Researcher: How does a small helical binder hold a surface where aromatic and aliphatic side chains lie among arginines and polar groups that need partners once water is displaced? The target is a YdhG-like domain-containing protein.

Target sequence: MNSSAYEKDPRVDAYIDALPSWQQVLCRRLRDLAHAADPELTETIKRTVQPYFVLEGNVCALLAARDHVNLFVYDGAIVDDPHGLVTAGHQNSTARTIGFREGDAIDEPALLEFLRQVIANNRAGGWRAIKGLR

Starting 65-residue minibinder: MEEIIEIIEKILKIIDKLFNYFVVLGEFDEDTKAFIKFLIALYKFLSEIKGDDDDGYAEQFEEEL

This is the structural model for those sequences.
Amino acid sequence: MNSSAYEKDPRVDAYIDALPSWQQVLCRRLRDLAHAADPELTETIKRTVQPYFVLEGNVCALLAARDHVNLFVYDGAIVDDPHGLVTAGHQNSTARTIGFREGDAIDEPALLEFLRQVIANNRAGGWRAIKGLR
Amino acid sequence: MEEIIEIIEKILKIIDKLFNYFVVLGEFDEDTKAFIKFLIALYKFLSEIKGDDDDGYAEQFEEEL
């Protein structure tokens, strides 16, 4: 399934195109997976330079660093992580980080499931609405 | 009053670019680390004055130190 027919923001293209080859491959796949999670998801630039993926609020963002790529997942703290995707951010009360280094594989079915839950939570009114139900 | 908010927004945009530059560098001496820590604190302060929800941006960068 290659449902990657989504509207690409040329600024996100520019961000990814400037990266080392292995980061380009990884970021392009993460971008495709974010859009595969839901056809209504859109992309933009926030924080002046960063690719953001948005559906009724922030879903995730890319951060390409010297030797790794992070997928920063908004409100990931309230999403179950049975496959152990989250690598950092546990001290953050709301967000989580899924980090990748050169040679790491993406657990694509697990990531899609994780991102779909984030999107579902956004549609339900977001973290504050869900927290209030607890 | 709008003039102050515009200045703050310009400063925040400069800090955004600096954060990205430092993340790409990946290694810093002690003076640079101290400067980055100052920028993180300034970013949080100016964002609060502007009334923005943080969105966890500063935490993304703090993880890189």
């Amino acid at each position: 399934m290659n449902s990657s027919a989504y509207e690409k923001d040329p600024r996100v293209d520019a961000y990814i195109d400037a990266l080392p080859s292995w980061q380009q491959v990884l970021c392009r796949r993460l971008r495709d997976l974010a859009h595969a999670a839901d056809p209504e998801l859109t992309e933009t630039i926030k924080r002046t330079v960063q690719p953001y993926f948005v559906l009724e609020g922030n879903v995730c963002a890319l951060l390409a660093a010297r030797d790794h790529v992070n997928l920063f997942v908004y409100d990931g703290a309230i999403v179950d992580d049975p496959h152990g995707l989250v690598t950092a951010g546990h001290q953050n009360s709301t967000a989580r980080t899924i980090g990748f280094r050169e040679g790491d594989a993406i657990d694509e079915p697990a990531l899609l499931e994780f991102l779909r839950q984030v999107i579902a939570n956004n549609r339900a009114g977001g973290w504050r609405a869900i927290k209030g139900l607890r | 009053m709008e003039e102050i908010i515009e200045i703050i927004e310009k400063i925040l945009k400069i800090i955004d670019k600096l954060f990205n530059y430092f993340v790409v560098l990946g290694e810093f001496d002690e003076d640079t680390k101290a400067f980055i820590k100052f920028l993180i604190a300034l970013y949080k302060f100016l964002s609060e004055i502007k009334g923005d929800d943080d969105d966890g941006y500063a935490e993304q960068f703090e993880e890189e130190l």

Modeller: Every structure and binding effect here is inferred by computation, not measured.

Researcher: The first step is G56→W/Y57→S/E64→Q, in binder helix 3. G56 grazes target F72, Y57 rests against target R47, and E64 touches target L63 while hydrogen-bonding to H68 and N70. Is this likely to hurt the interaction?

Modeller: Yes, the prediction is worse. W56 reaches target Y52, F72, Y74 and A95, and S57 hydrogen-bonds to R47, but Q64 keeps only H68. Losing N70 may matter, though the substitutions cannot be judged separately.

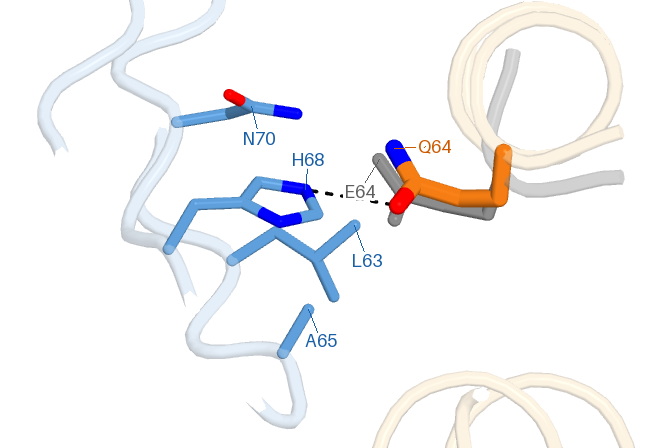
Binder E64→Q near target H68 and N70, with the old side chain gray, the new one orange and target residues blue. In every panel, a dashed line is a polar contact in that particular model; the discussion ignores those that don't recur across predictions.

Researcher: Up, down or flat: binding after E64→H alone, replacing that partner of target H68 and N70?

Modeller: Down, as modelled, so the starting design remains the incumbent, our best so far. H64 bonds to target H68 but misses N70, and bonds from binder Q60 to target Q50 and binder E63 to target T97 disappear. Histidine apparently cannot reproduce glutamate's bridge.

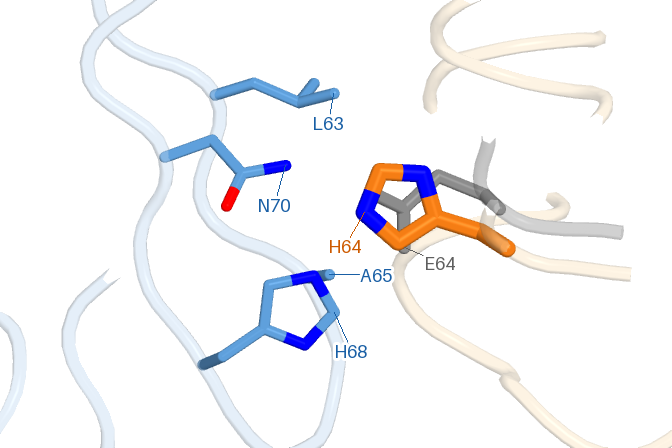
Binder E64→H beside target L63, H68 and N70.

Researcher: Should G56→A, at the glycine skimming target F72, count as a downgrade?

Modeller: No, a predicted upgrade, and it is carried forward. A56 nestles against target F72 and Y74, although binder D55 leaves Y74. The methyl probably fills a gap beside the rings, and alanine also favors a helix more than glycine does.

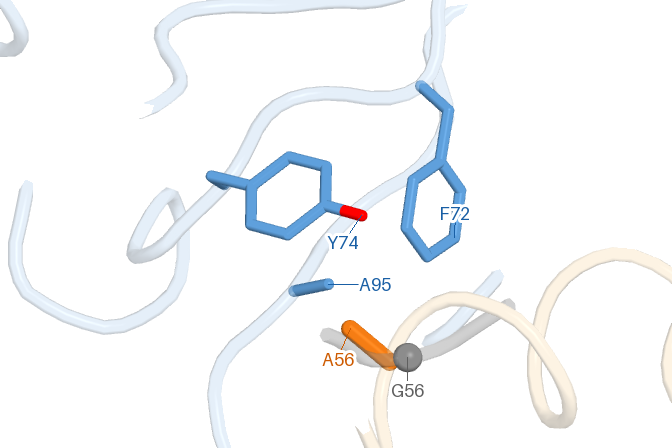
Binder G56→A beside target F72, Y74 and A95.

Researcher: K50, in binder helix 2, has no lasting target contact. Would K50→V hurt the grip?

Modeller: No, it is expected to improve it, and joins the incumbent. V50 makes no lasting contact either. Elsewhere, binder E63 gains target A88 and the G89 backbone while other contacts lapse. The contacts don't clearly explain the gain.

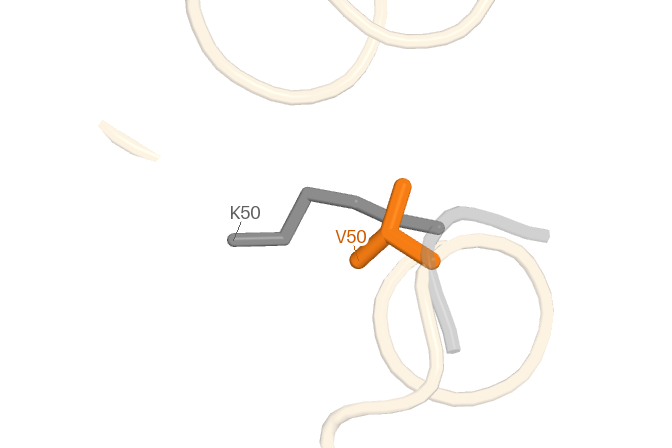
Binder K50→V, with no target residue near enough to draw.

Researcher: Is E59→D, in helix 3, likely to hurt? The glutamate only brushes target N92 and S93.

Modeller: Yes, predicted binding weakens. D59 hydrogen-bonds to target N92, but binder A56 loses its backbone bond to that residue, and binder E63 leaves target A88. The shorter acid may gain its contact at its neighbors' expense.

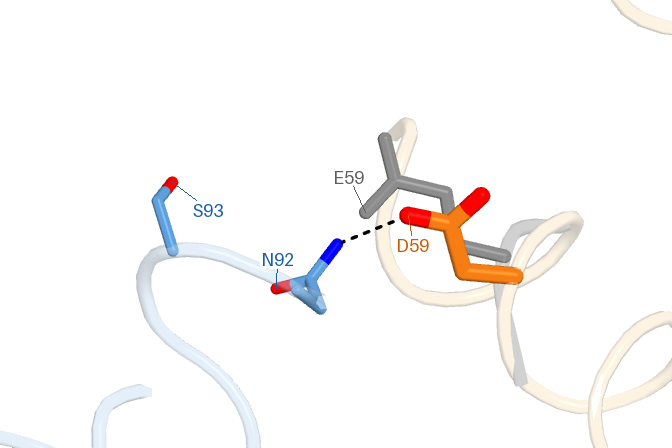
Binder E59→D beside target N92 and S93.

Researcher: Q60, in helix 3, leans on target F72. Up, down or flat after Q60→Y?

Modeller: Flat, by prediction, so Q60 stays. The tyrosine lies against target L63 and F72 and bonds to N70, but binder V23 loses L63, and hydrogen bonds to target R66 and R47 go. Gains and losses plausibly cancel.

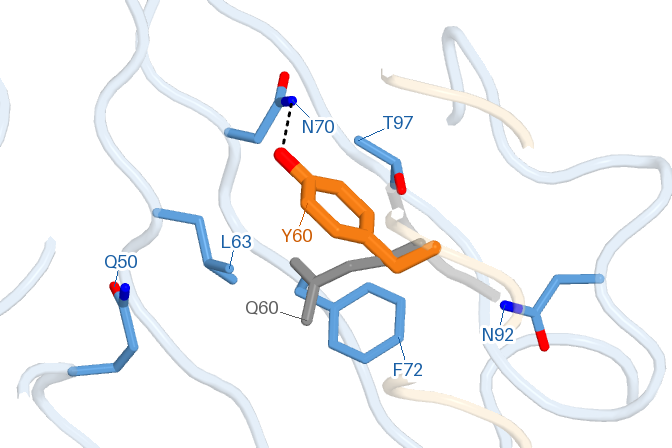
Binder Q60→Y among target Q50, L63, N70 and F72.

Researcher: E64→D shortens the acid bridging target H68 and N70. Is that a downgrade from the incumbent?

Modeller: Yes, a computed downgrade. D64 holds H68 but not N70, just as glutamine and histidine do. Charge alone seems insufficient: the bridge probably needs a carboxylate at glutamate's reach.

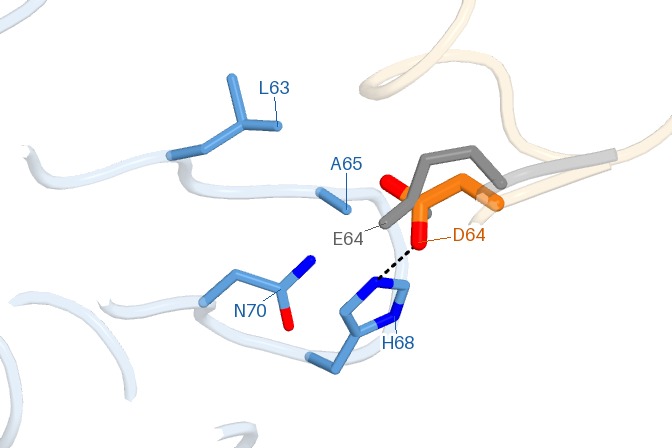
Binder E64→D beside target H68 and N70.

Researcher: Would V23→Y/G26→Y/E59→T hurt the grip? V23, in helix 1, touches target L63 and A65 and pairs backbones with R66. Loop residue G26 grazes target R66, and E59 grazes target N92 and S93.

Modeller: Yes, modelled binding weakens greatly. Y23 reaches target A64 and N70 but loses the backbone pairing, while Y26 meets target R66 and D67. T59 bonds to target N92, and binder A56 again loses its bond there. The lost backbone bonds may be costly, but no substitution can be singled out.

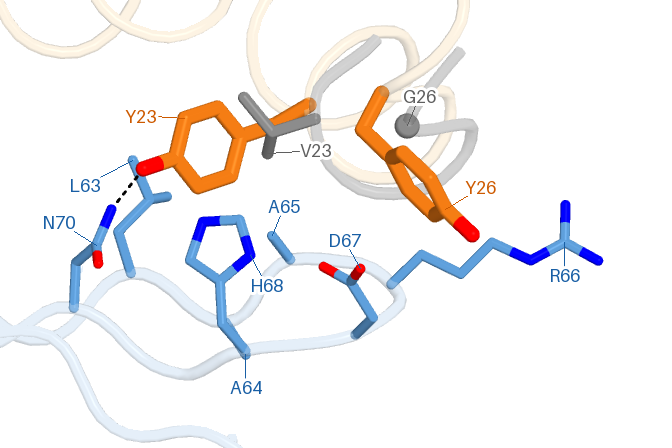
Binder V23→Y/G26→Y along target L63 through H68, and N70.

Researcher: Is D16→W/E27→S/A56→F likely to hurt? D16, in helix 1, touches target R47 and bonds to T48. Loop residue E27 salt-bridges target R66, and A56 meets target F72 and N92.

Modeller: Yes, the predicted loss is large. W16 gives up target T48, and S27 gives up the salt bridge. F56 covers target F72, Y74 and A95 but loses the backbone bond to N92. Added aromatic contact seemingly cannot repay these combined polar losses.

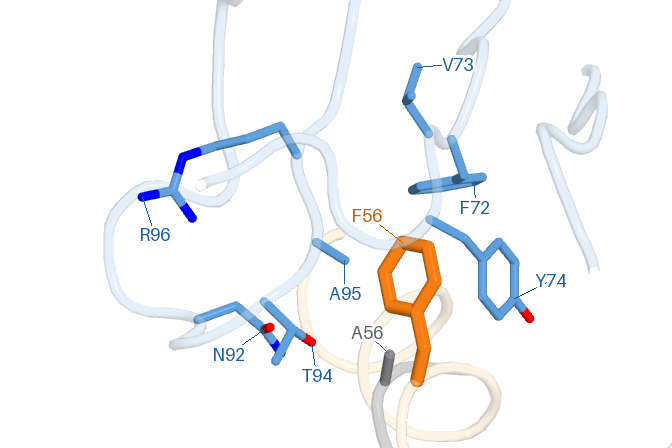
Binder A56→F among target F72, Y74, N92 and A95.

Researcher: N20, in helix 1, sits against target V49. Up, down or flat after N20→H?

Modeller: Flat in the prediction, so N20 stays. H20 keeps target V49 and adds Q50. Either side chain seems adequate against V49, and the extra contacts bring no evident benefit.

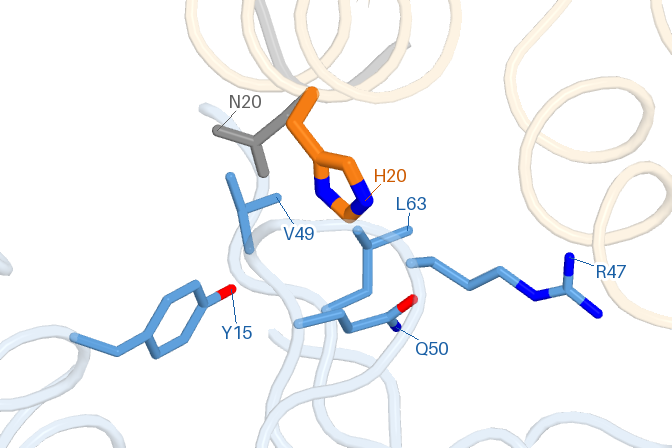
Binder N20→H beside target V49 and Q50.

Researcher: E59→Q removes the charge hovering near target N92 and S93. Is it a downgrade?

Modeller: Yes, a predicted one. Q59 settles against target N92, while binder A56 loses its N92 bond and binder E63 loses target A88, as with aspartate. Glutamate may suit this target loop better, though its own faint contacts don't say why.

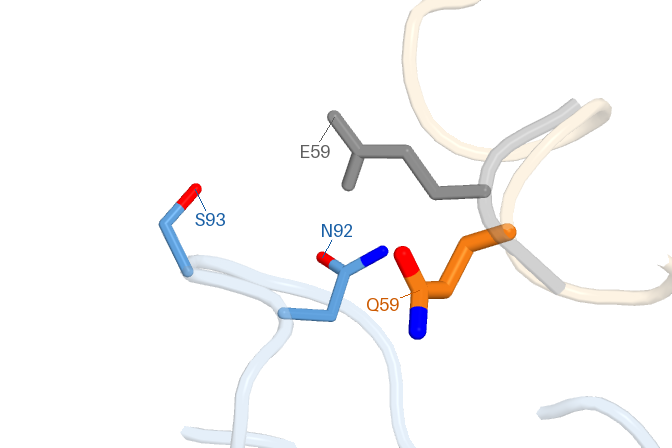
Binder E59→Q beside target N92 and S93.

Researcher: D54, in the loop before helix 3, salt-bridges target R47 and hydrogen-bonds to Y74. Would D54→L hurt the grip?

Modeller: Yes, computed binding falls sharply. L54 merely brushes target S93, the binder shifts, and helix 1 loses its snug fit against target T48 and V49. Leucine can make neither polar interaction, which suggests that the aspartate anchors the binder's orientation.

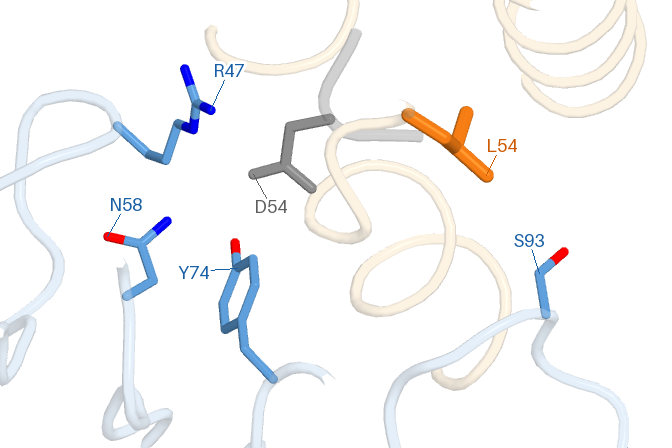
Binder D54→L with target R47, N58, Y74 and S93.

Researcher: Is L12→M/D16→E/V24→R, all in helix 1, likely to hurt? L12 has no persistent target contact, D16 meets target R47 and T48, and V24 skims target A64, A65 and R66.

Modeller: No, it is predicted to help, and becomes the incumbent. R24 hydrogen-bonds to target Q23 and the backbone of A64 and A65. E16 keeps the bond to target T48, and M12 stays off the interface. Arginine's long reach and donor groups suit backbone carbonyls, a plausible contribution, but its effect isn't isolated.

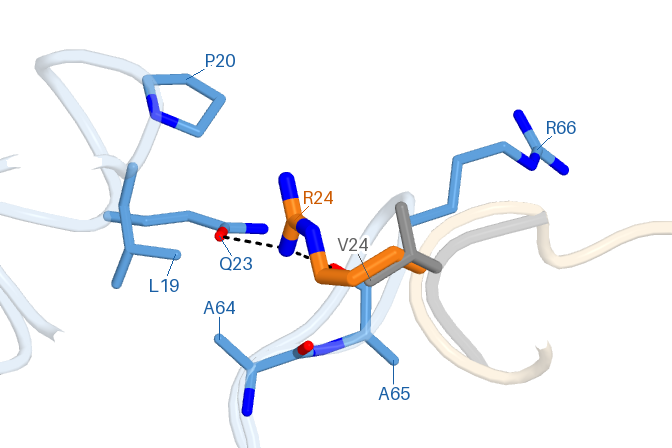
Binder V24→R beside target Q23, A64, A65 and R66.

Researcher: L25, ending helix 1, scarcely reaches target R66. Up, down or flat after L25→K?

Modeller: Flat, as computed, and L25 stays. Lysine is just as marginal a neighbor of target R66, probably too peripheral for its charge to matter.

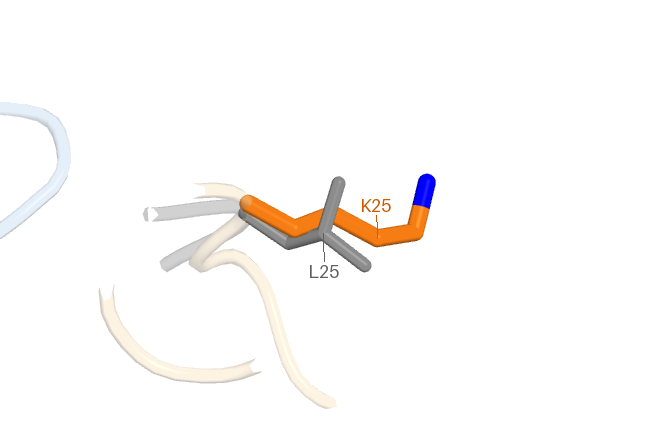
Binder L25→K, with no target residue within drawing range.

Researcher: Is E16→R/N20→H/L25→F a downgrade? The outgoing residues meet target R47 and T48, rest on V49, and graze R66, respectively.

Modeller: Yes, a large predicted downgrade. R16 keeps the bond to target T48 but puts positive charge beside R47. H20 adds target Q50, F25 makes no lasting contact, and binder R24 loses its bonds to target Q23 and A64. Repulsion is a reasonable suspect, since N20→H alone is neutral on an earlier incumbent, but the blame remains uncertain.

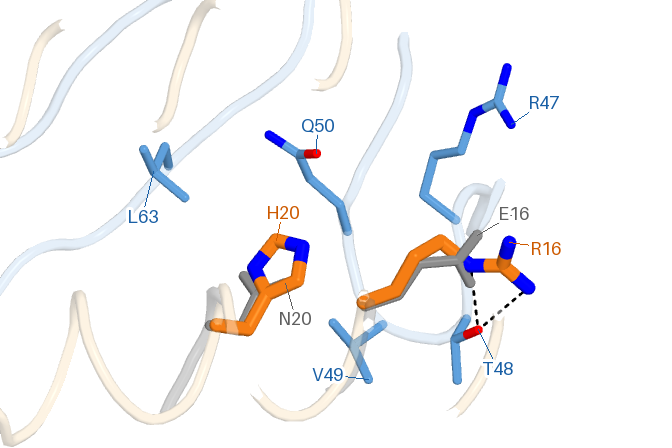
Binder E16→R/N20→H beside target R47, T48, V49 and Q50.

Researcher: K17, in helix 1, lies against target T48. Would K17→L hurt the grip?

Modeller: No, binding is expected to hold steady, and K17 stays. Leucine also touches target T48, suggesting that this contact uses lysine's hydrocarbon stem rather than its charge.

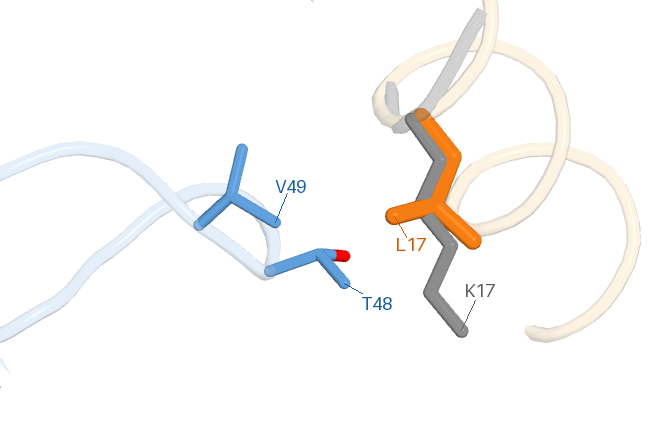
Binder K17→L beside target T48 and V49.

Researcher: Which design comes out best?

Modeller: The one carrying L12→M/D16→E/V24→R/K50→V/G56→A, predicted to be far better than the start, with a confidently modelled interface: MEEIIEIIEKIMKIIEKLFNYFVRLGEFDEDTKAFIKFLIALYKFLSEIVGDDDDAYAEQFEEEL

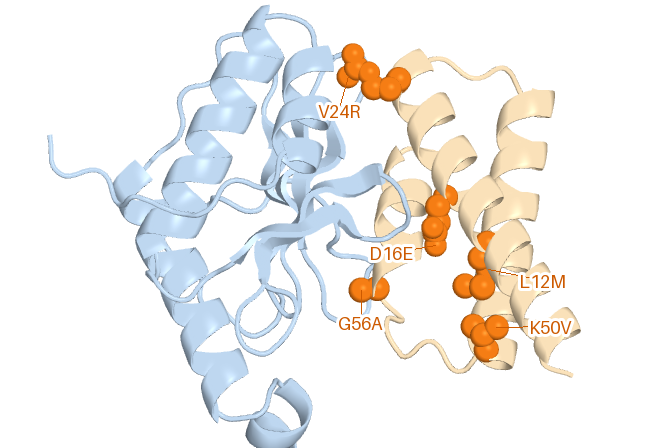
The final complex, with the target pale blue, the binder pale orange and side chains changed from the start as orange spheres.

Researcher: What does this target want from a binder?

Modeller: The predictions favor acids facing its arginines: binder D52 and especially D54 at target R47, and binder E27 at target R66. In helix 3, they favor alanine at 56 against target F72 and Y74, glutamate at 59 by target N92, and glutamate at 64 spanning target H68 and N70. In helix 1, the favored design has an acid at 16 bonding to target T48, valine at 23 pairing backbones with target R66, and arginine at 24 reaching target Q23 and nearby backbone. Valine is preferred at binder position 50 for unclear reasons, while 17, 20, 25 and 60 tolerate some change.

They disfavor a hydrophobic replacement for D54 and shorter or neutral residues at 59 and 64. Less certainly, because the evidence comes from combined substitutions, they argue against positive charge beside target R47 and bulky aromatics at binder 16, 23 or 56.